The target is a nucleotide modification associated domain-containing protein.

Target sequence: MSIKEIAIEVAELVEKKNRDYGNSFDKTLEEYGDTAYFLRIEDKLSRLKSLSKKDAPEIDESVEDTLKDIIGYTLLMINNKRSKGKVVIF

Starting minibinder sequence: SPDLLDEHPPPGDPRRRRVLRRVFRYYAPKIGGDPEKRKRLLKAFGLEDLTEEELAEMDRIRAEVQA

All structures and binding effects described here are computed predictions, not measurements.

With Lys39Ala, in the binder's second helix, engagement with the target is predicted to remain steady. Neither this candidate nor the starting design can be placed reliably on the target, so contacts offer no explanation. The starting design remains the baseline, the best design so far.

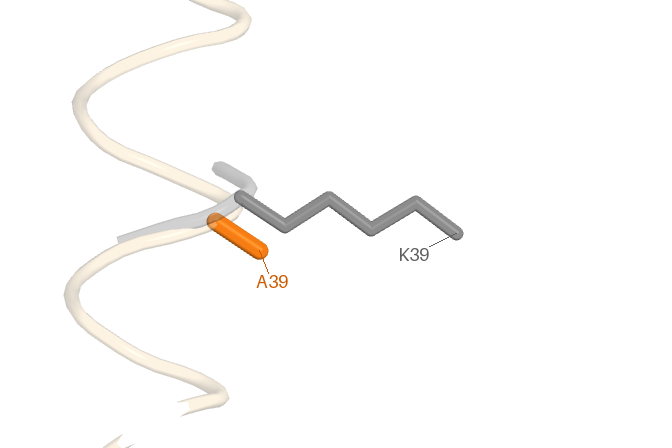
Binder mutation Lys39Ala, with the old side chain gray and the new one orange; target residues, blue in close-ups, are too distant to appear. The close-ups each come from a single predicted structure, whose polar contacts are dashed; the description keeps to bonds found in a majority of the models.

The next candidate is built from the baseline with Tyr27His and Leu41Ala, and is predicted to be the weaker binder. The mutations reduce hydrophobic bulk in the first and second helices, respectively. Without a dependable pose, the loss cannot be traced to a contact, and both are discarded.

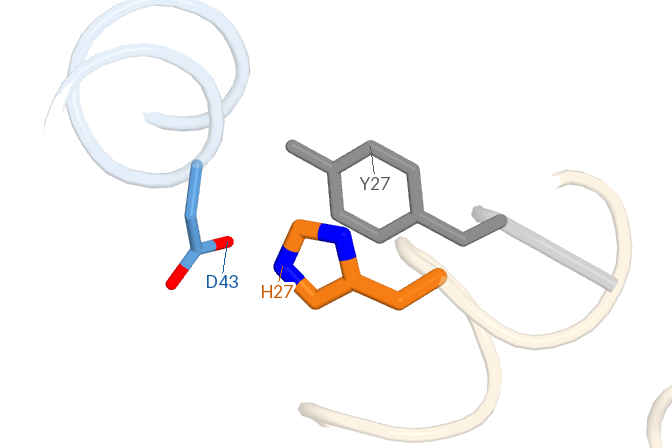
Tyr27His near target Asp43, with the old binder superposed on the new pose.

The Arg22Tyr and Tyr26Thr candidate is expected to bind less avidly than the baseline. The first helix trades a positive charge for a ring at one position, and a ring for a short, branched side chain a turn later. Its placement is still uncertain, leaving the decline unexplained. Neither mutation is kept.

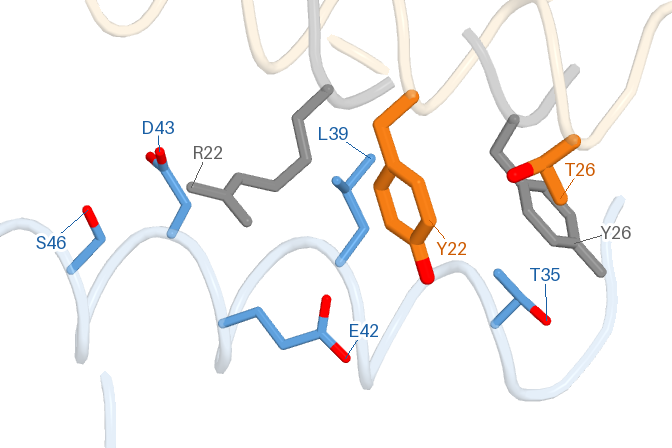
Arg22Tyr and Tyr26Thr with target Thr35, Leu39, Glu42, Asp43 and Ser46.

With Val19Asn and Arg40Tyr, modelled binding falls short of the baseline. Binder position 19, in the first helix, becomes polar, while position 40, in the second, loses its charge. Again there is no trustworthy interface to interpret, and the baseline stands.

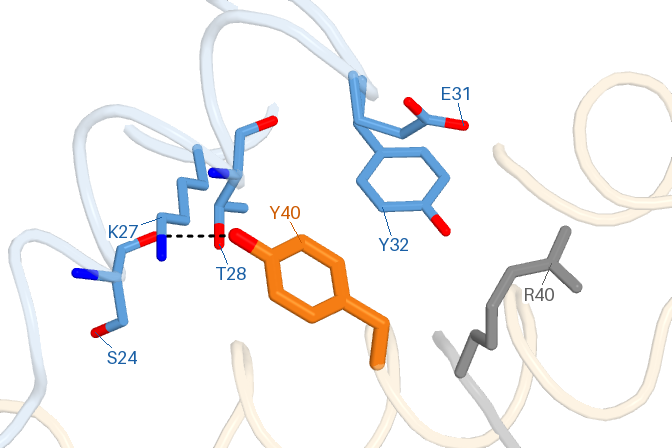
Binder Arg40Tyr with target Ser24, Lys27, Thr28, Glu31 and Tyr32.

The binder is altered by Glu7His and Val19Tyr, and its predicted grip tightens. A defined pose emerges, in which Tyr19 on the first helix rests against target Asp43, while His7 in the N-terminal loop finds no lasting partner. The longer reach of tyrosine may help seat the helix, although neither mutation is tested alone. Both enter the baseline.

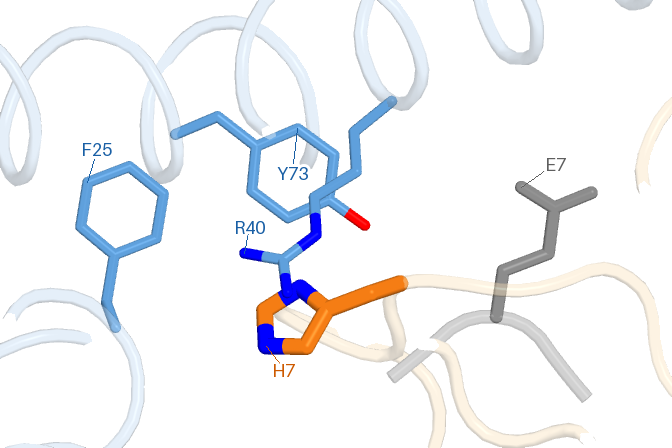
Glu7His with target Phe25, Arg40 and Tyr73, the old binder overlaid on the new pose.

The Tyr26Phe candidate's predicted engagement holds steady. This first-helix ring still lies against target Thr35 but, lacking its hydroxyl, no longer hydrogen bonds to it. Elsewhere, binder Arg15 loses a salt bridge to target Glu61, and binder Arg18 a hydrogen bond to target Ser46. The hydroxyl appears dispensable here, but the baseline retains Tyr26.

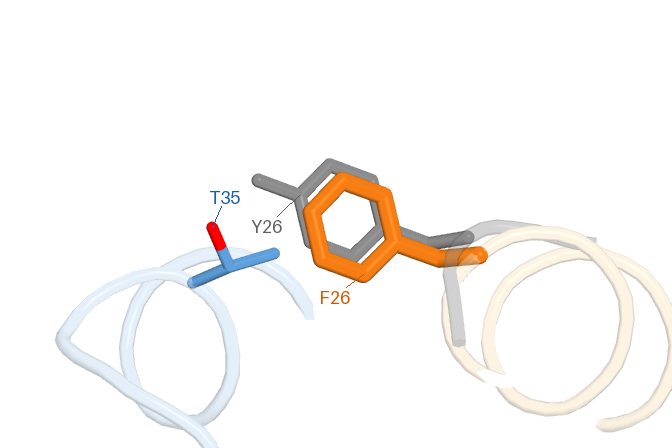
Tyr26Phe beside target Thr35.

Built from the baseline, the Leu5Lys candidate is predicted to be the stronger binder. Leu5 in the loop lies against target Gly72 and Tyr73, whereas lysine forms a salt bridge with target Asp65. Binder Pro2 now meets target Tyr73 and Leu76, and the backbone of binder Asp3 hydrogen bonds to target Lys17, although binder Arg15 loses its bridge to target Glu61. The gain may reflect both the charge pairing and a repositioned loop. Lys5 is carried forward.

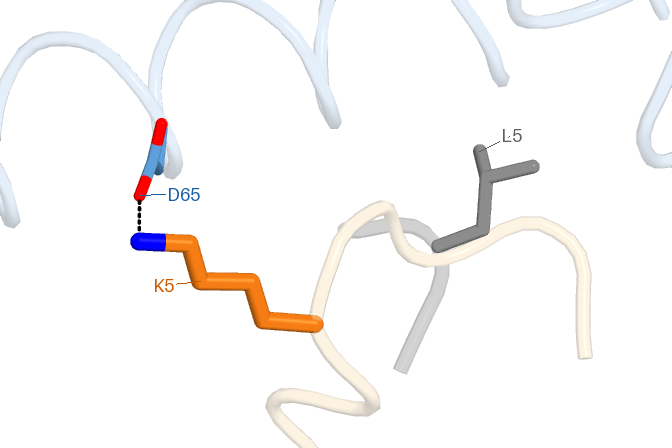
Leu5Lys and target Asp65, with the old binder superposed on the new pose.

The candidate combining Leu4Ile, Pro9Ile and Arg15His is expected to bind far more avidly than the baseline. In the loop, Leu4 contacts target Leu13 and Lys68; Ile4 instead settles among target Val14, Asp69, Gly72 and Tyr73, its backbone keeping a hydrogen bond to Asp69 and exchanging Lys17 for Tyr73. Ile9 only grazes target Asp43 and Arg47, where Pro9 leaned on Asp43. In the first helix, His15 gives up arginine's salt bridge to target Asp43 but stays against target Arg47 without the like-charge repulsion. Binder Lys5 also gains target Tyr21, and binder His7 gains target Arg40 and Tyr73. Better loop seating and relieved repulsion are plausible causes, but cannot be separated. All three mutations are adopted.

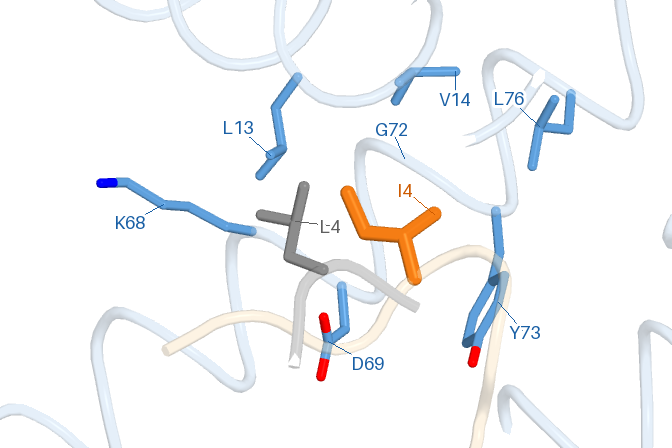
Leu4Ile among target Leu13, Val14, Lys68, Asp69, Gly72 and Tyr73, with the old binder overlaid on the new pose.

With Asp3Tyr and His15Gln, computed binding underperforms the baseline. Loop residue Asp3, though close to the like charge of target Asp69, bonds to it through the backbone and forms a salt bridge with target Lys44. Tyr3 trades these interactions for contact with target Leu13, Lys68 and Asp69. Gln15 stays against target Arg47 and adds a hydrogen bond to target Ser46. The lost polar anchoring may outweigh these additions, and neither mutation is retained.

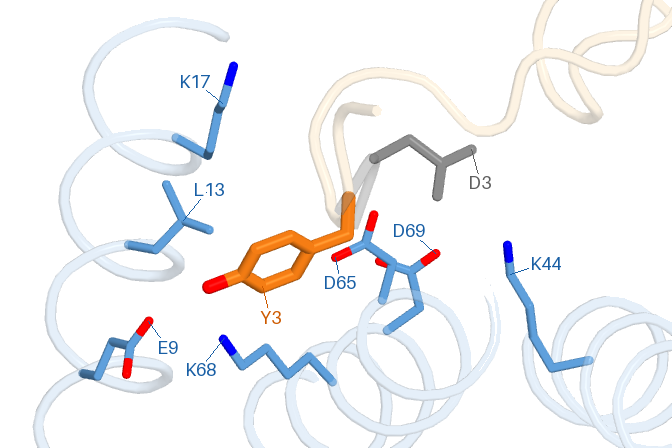
Asp3Tyr with nearby target residues, including Leu13, Lys44, Lys68 and Asp69.

The binder is altered by Lys5Glu, and its modelled grip stays about as it was. Both side chains lie along target Lys17, Asn18, Tyr21 and Leu76. Glutamate replaces a hydrogen bond to target Asn18 with bonds to target Ser24 and the Phe25 backbone. Binder Asp6 gains a salt bridge to target Lys17, while binder His7 loses its packing against target Tyr73. The exchanges seem to balance, and Lys5 stays.

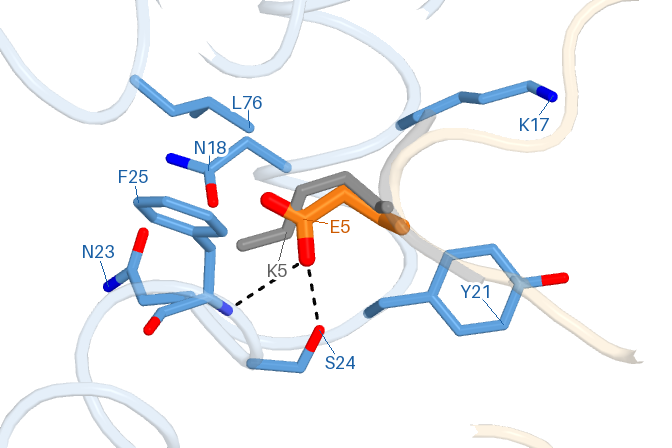
Lys5Glu with target Lys17, Asn18, Tyr21, Ser24, Phe25 and Leu76.

For the Arg22Lys and Lys37His candidate, predicted engagement is essentially unchanged. Lys22 in the first helix preserves the salt bridge to target Glu42 but lacks arginine's close fit against that residue and target Leu39. In the second helix, His37 hydrogen bonds to target Glu31 and Tyr32, where Lys37 merely brushed Tyr32, and binder Lys30 also reaches both. These gains may offset the lost packing. The baseline is kept.

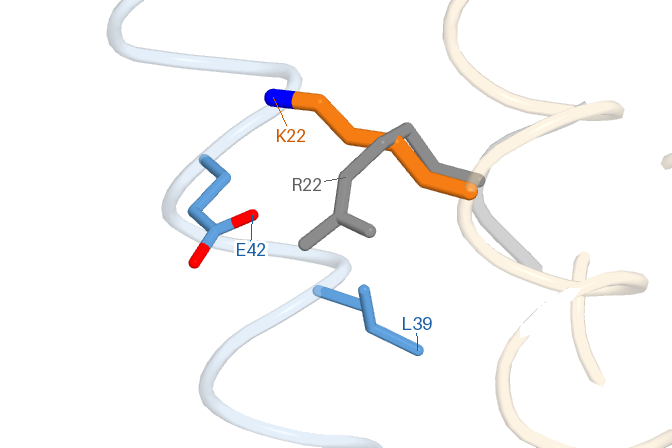
Arg22Lys beside target Leu39 and Glu42.

A candidate built with Ile4Leu, His7Trp and Arg18Leu is predicted to be a far weaker binder. Leu4 keeps target Val14 and Gly72 and adds Leu13, but loses the packing and backbone hydrogen bonds to target Asp69 and Tyr73. Trp7 also leaves Tyr73, spreading over target Phe25, Thr28, Ala36 and Arg40. Binder position 18 only skims target Ser46 with either side chain. Release of the loop from Tyr73 is a plausible cause, though no single mutation can be blamed. All are discarded.

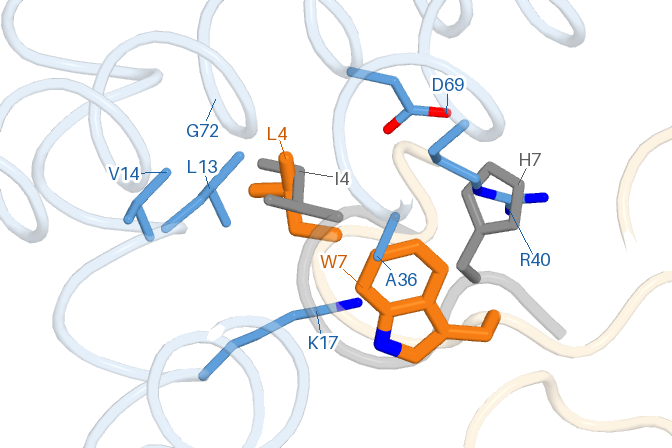
Ile4Leu and His7Trp with target Leu13, Val14, Ala36, Arg40, Asp69 and Gly72.

The Pro2Asp, Arg22Thr and Tyr27Leu candidate is expected to bind far less avidly than the baseline. Pro2 rests on target Asp65 and Lys68 and bonds through its backbone to target Lys17; Asp2 instead brings a negative charge near target Asp69. Thr22 scarcely reaches target Leu39 and Glu42, forfeiting the salt bridge. Leu27 contacts target Tyr32 and Leu39 but cannot make tyrosine's hydrogen bonds to the target backbone at Tyr32 and Ala36. Each change could contribute, and none is kept.

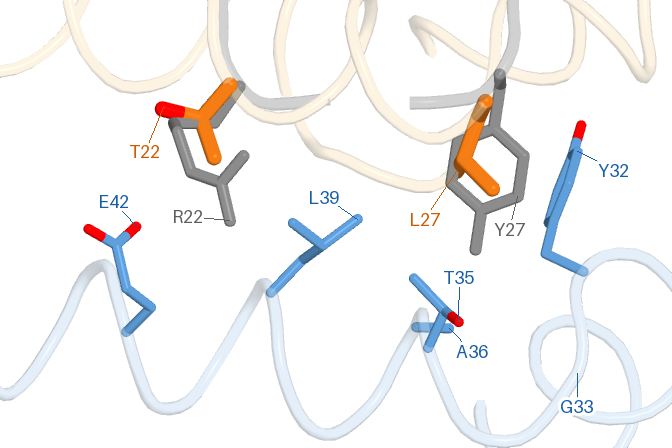
Tyr27Leu and Arg22Thr with target Tyr32, Gly33, Thr35, Ala36, Leu39 and Glu42.

With Lys5Glu and His7Glu, predicted binding outperforms the baseline. Glu5 hydrogen bonds to target Ser24 and to the target backbone at Asn18, Ser24 and Phe25. Glu7 gives up histidine's packing against target Arg40 and Tyr73, keeps the hydrogen bond to Tyr73 and forms a salt bridge with target Lys44, despite the nearby target Asp43. Binder Asp6 again pairs with target Lys17. Because Lys5Glu alone makes little difference, the gain probably comes from restoring Glu7, alone or in concert with Glu5. Both join the baseline.

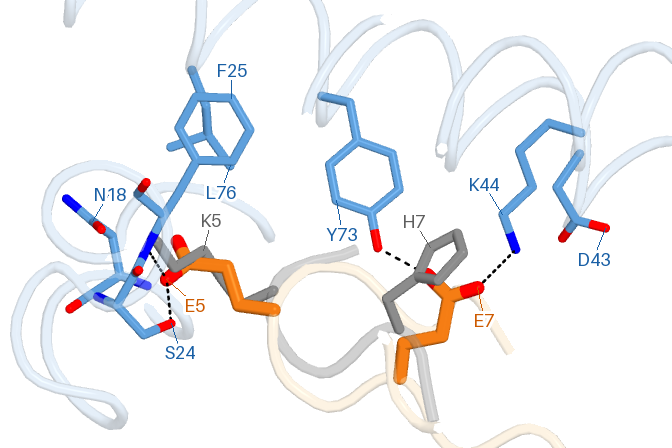
Lys5Glu and His7Glu with target Asn18, Ser24, Phe25, Asp43, Lys44, Tyr73 and Leu76.

The binder is altered by Ile4Pro and His15Arg, and its computed grip loosens greatly. Pro4 retains only target Tyr73 from the patch that isoleucine covers, and binder Ser1 and Pro2 lose their backbone hydrogen bonds to target Asp65 and Lys17. Arg15 regains the salt bridge to target Asp43, but again places a positive charge beside target Arg47. A constrained loop and renewed repulsion may both matter. The baseline stands.

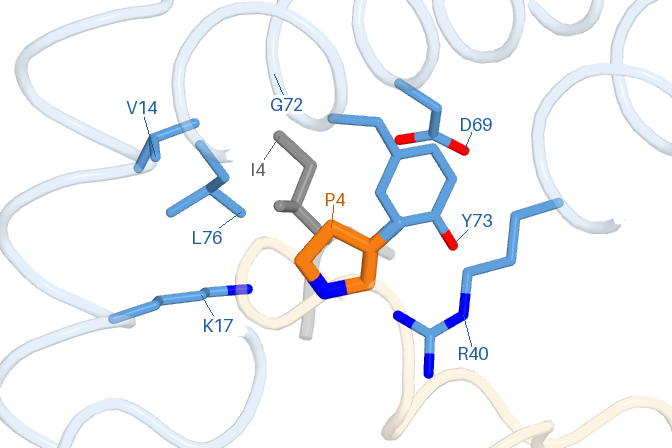
Ile4Pro with surrounding target residues, including Val14, Asp69, Gly72 and Tyr73.

With Glu5Leu, His15Arg and Tyr27Ala, predicted engagement fades sharply. Leu5 abandons glutamate's hydrogen bonds around target Ser24 and moves onto target Val14, Asp69, Gly72 and Tyr73, the patch held by binder Ile4 in the baseline, suggesting a shifted loop. Arg15 once more pairs with target Asp43 beside the like charge of target Arg47. Ala27 has no lasting contact, where tyrosine engages target Tyr32, Ala36 and Leu39. Both loop and helix appear to suffer, and the mutations are dropped.

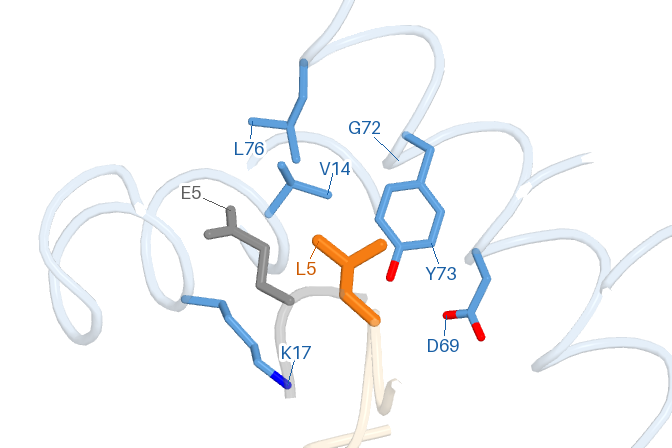
Glu5Leu with target Val14, Lys17, Asp69, Gly72, Tyr73 and Leu76, the old binder superposed on the new pose.

Built from the baseline with Ser1Phe and Glu5Lys, this candidate is predicted to be the weaker binder. Neither new loop residue holds a stable contact, so the Ser1 backbone bond to target Asp65 and the Glu5 network around target Ser24 disappear. Binder Asp6 also loses its bridge to target Lys17. Since lysine and glutamate are comparable at position 5 alongside His7, the decline may stem from Phe1 or from the changed loop context. Neither mutation is adopted.

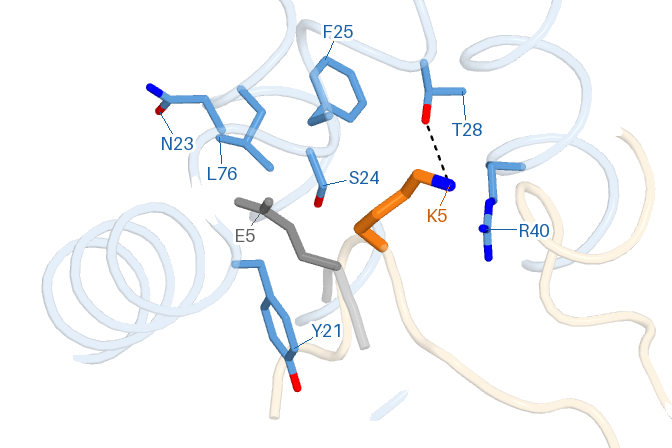
Glu5Lys with nearby target residues, including Tyr21, Ser24, Phe25 and Leu76.

The best design overall is the Lys5Glu and His7Glu candidate, which has a confidently modelled interface and is predicted to bind far better than the start. Its net mutations are Leu4Ile, Leu5Glu, Pro9Ile, Arg15His and Val19Tyr.

Final sequence: SPDIEDEHIPPGDPHRRRYLRRVFRYYAPKIGGDPEKRKRLLKAFGLEDLTEEELAEMDRIRAEVQA

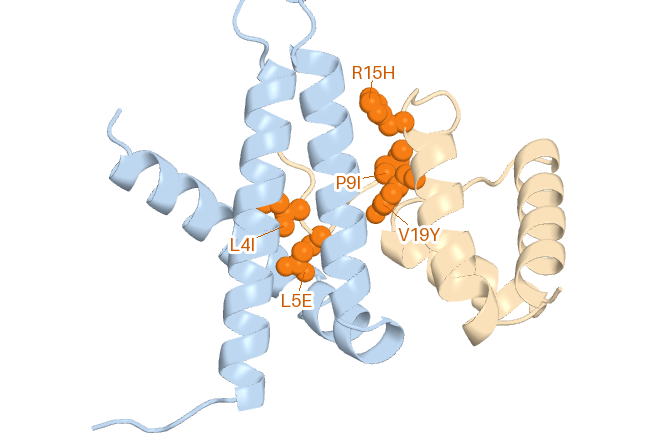
The final complex, with the target pale blue, the binder pale orange and side chains that differ from the start as orange spheres.

The predictions favor a binder that lays an N-terminal loop and a helix across this largely helical site. In the loop, they favor isoleucine at position 4, against target Val14, Asp69, Gly72 and Tyr73, preceded by Ser1, Pro2 and Asp3, which offer backbone hydrogen bonds. Acidic residues at positions 6 and 7 complement target Lys17 and Lys44. Position 5 suits a long polar side chain, with glutamate the favored partner for Glu7.

On the first helix, the predictions favor histidine at position 15 beside target Arg47, tyrosine at 19 against target Leu39, Arg40 and Asp43, and a long basic residue at 22 for target Glu42. Position 26 accepts either tyrosine or phenylalanine against target Thr35, while tyrosine at 27 supplies both packing and hydrogen bonds to the target backbone. On the second helix, binder Leu41, Ala44 and Phe45 cover target Tyr32, Ala36 and Leu39, and binder Arg40 pairs with target Glu31.

The predictions disfavor candidates with aspartate at binder position 2, tyrosine at 3, leucine or proline at 4, leucine at 5, tryptophan at 7, arginine at 15, threonine at 22 or 26, or histidine, leucine or alanine at 27. Most of these appear only alongside other mutations, so their individual costs remain inferences.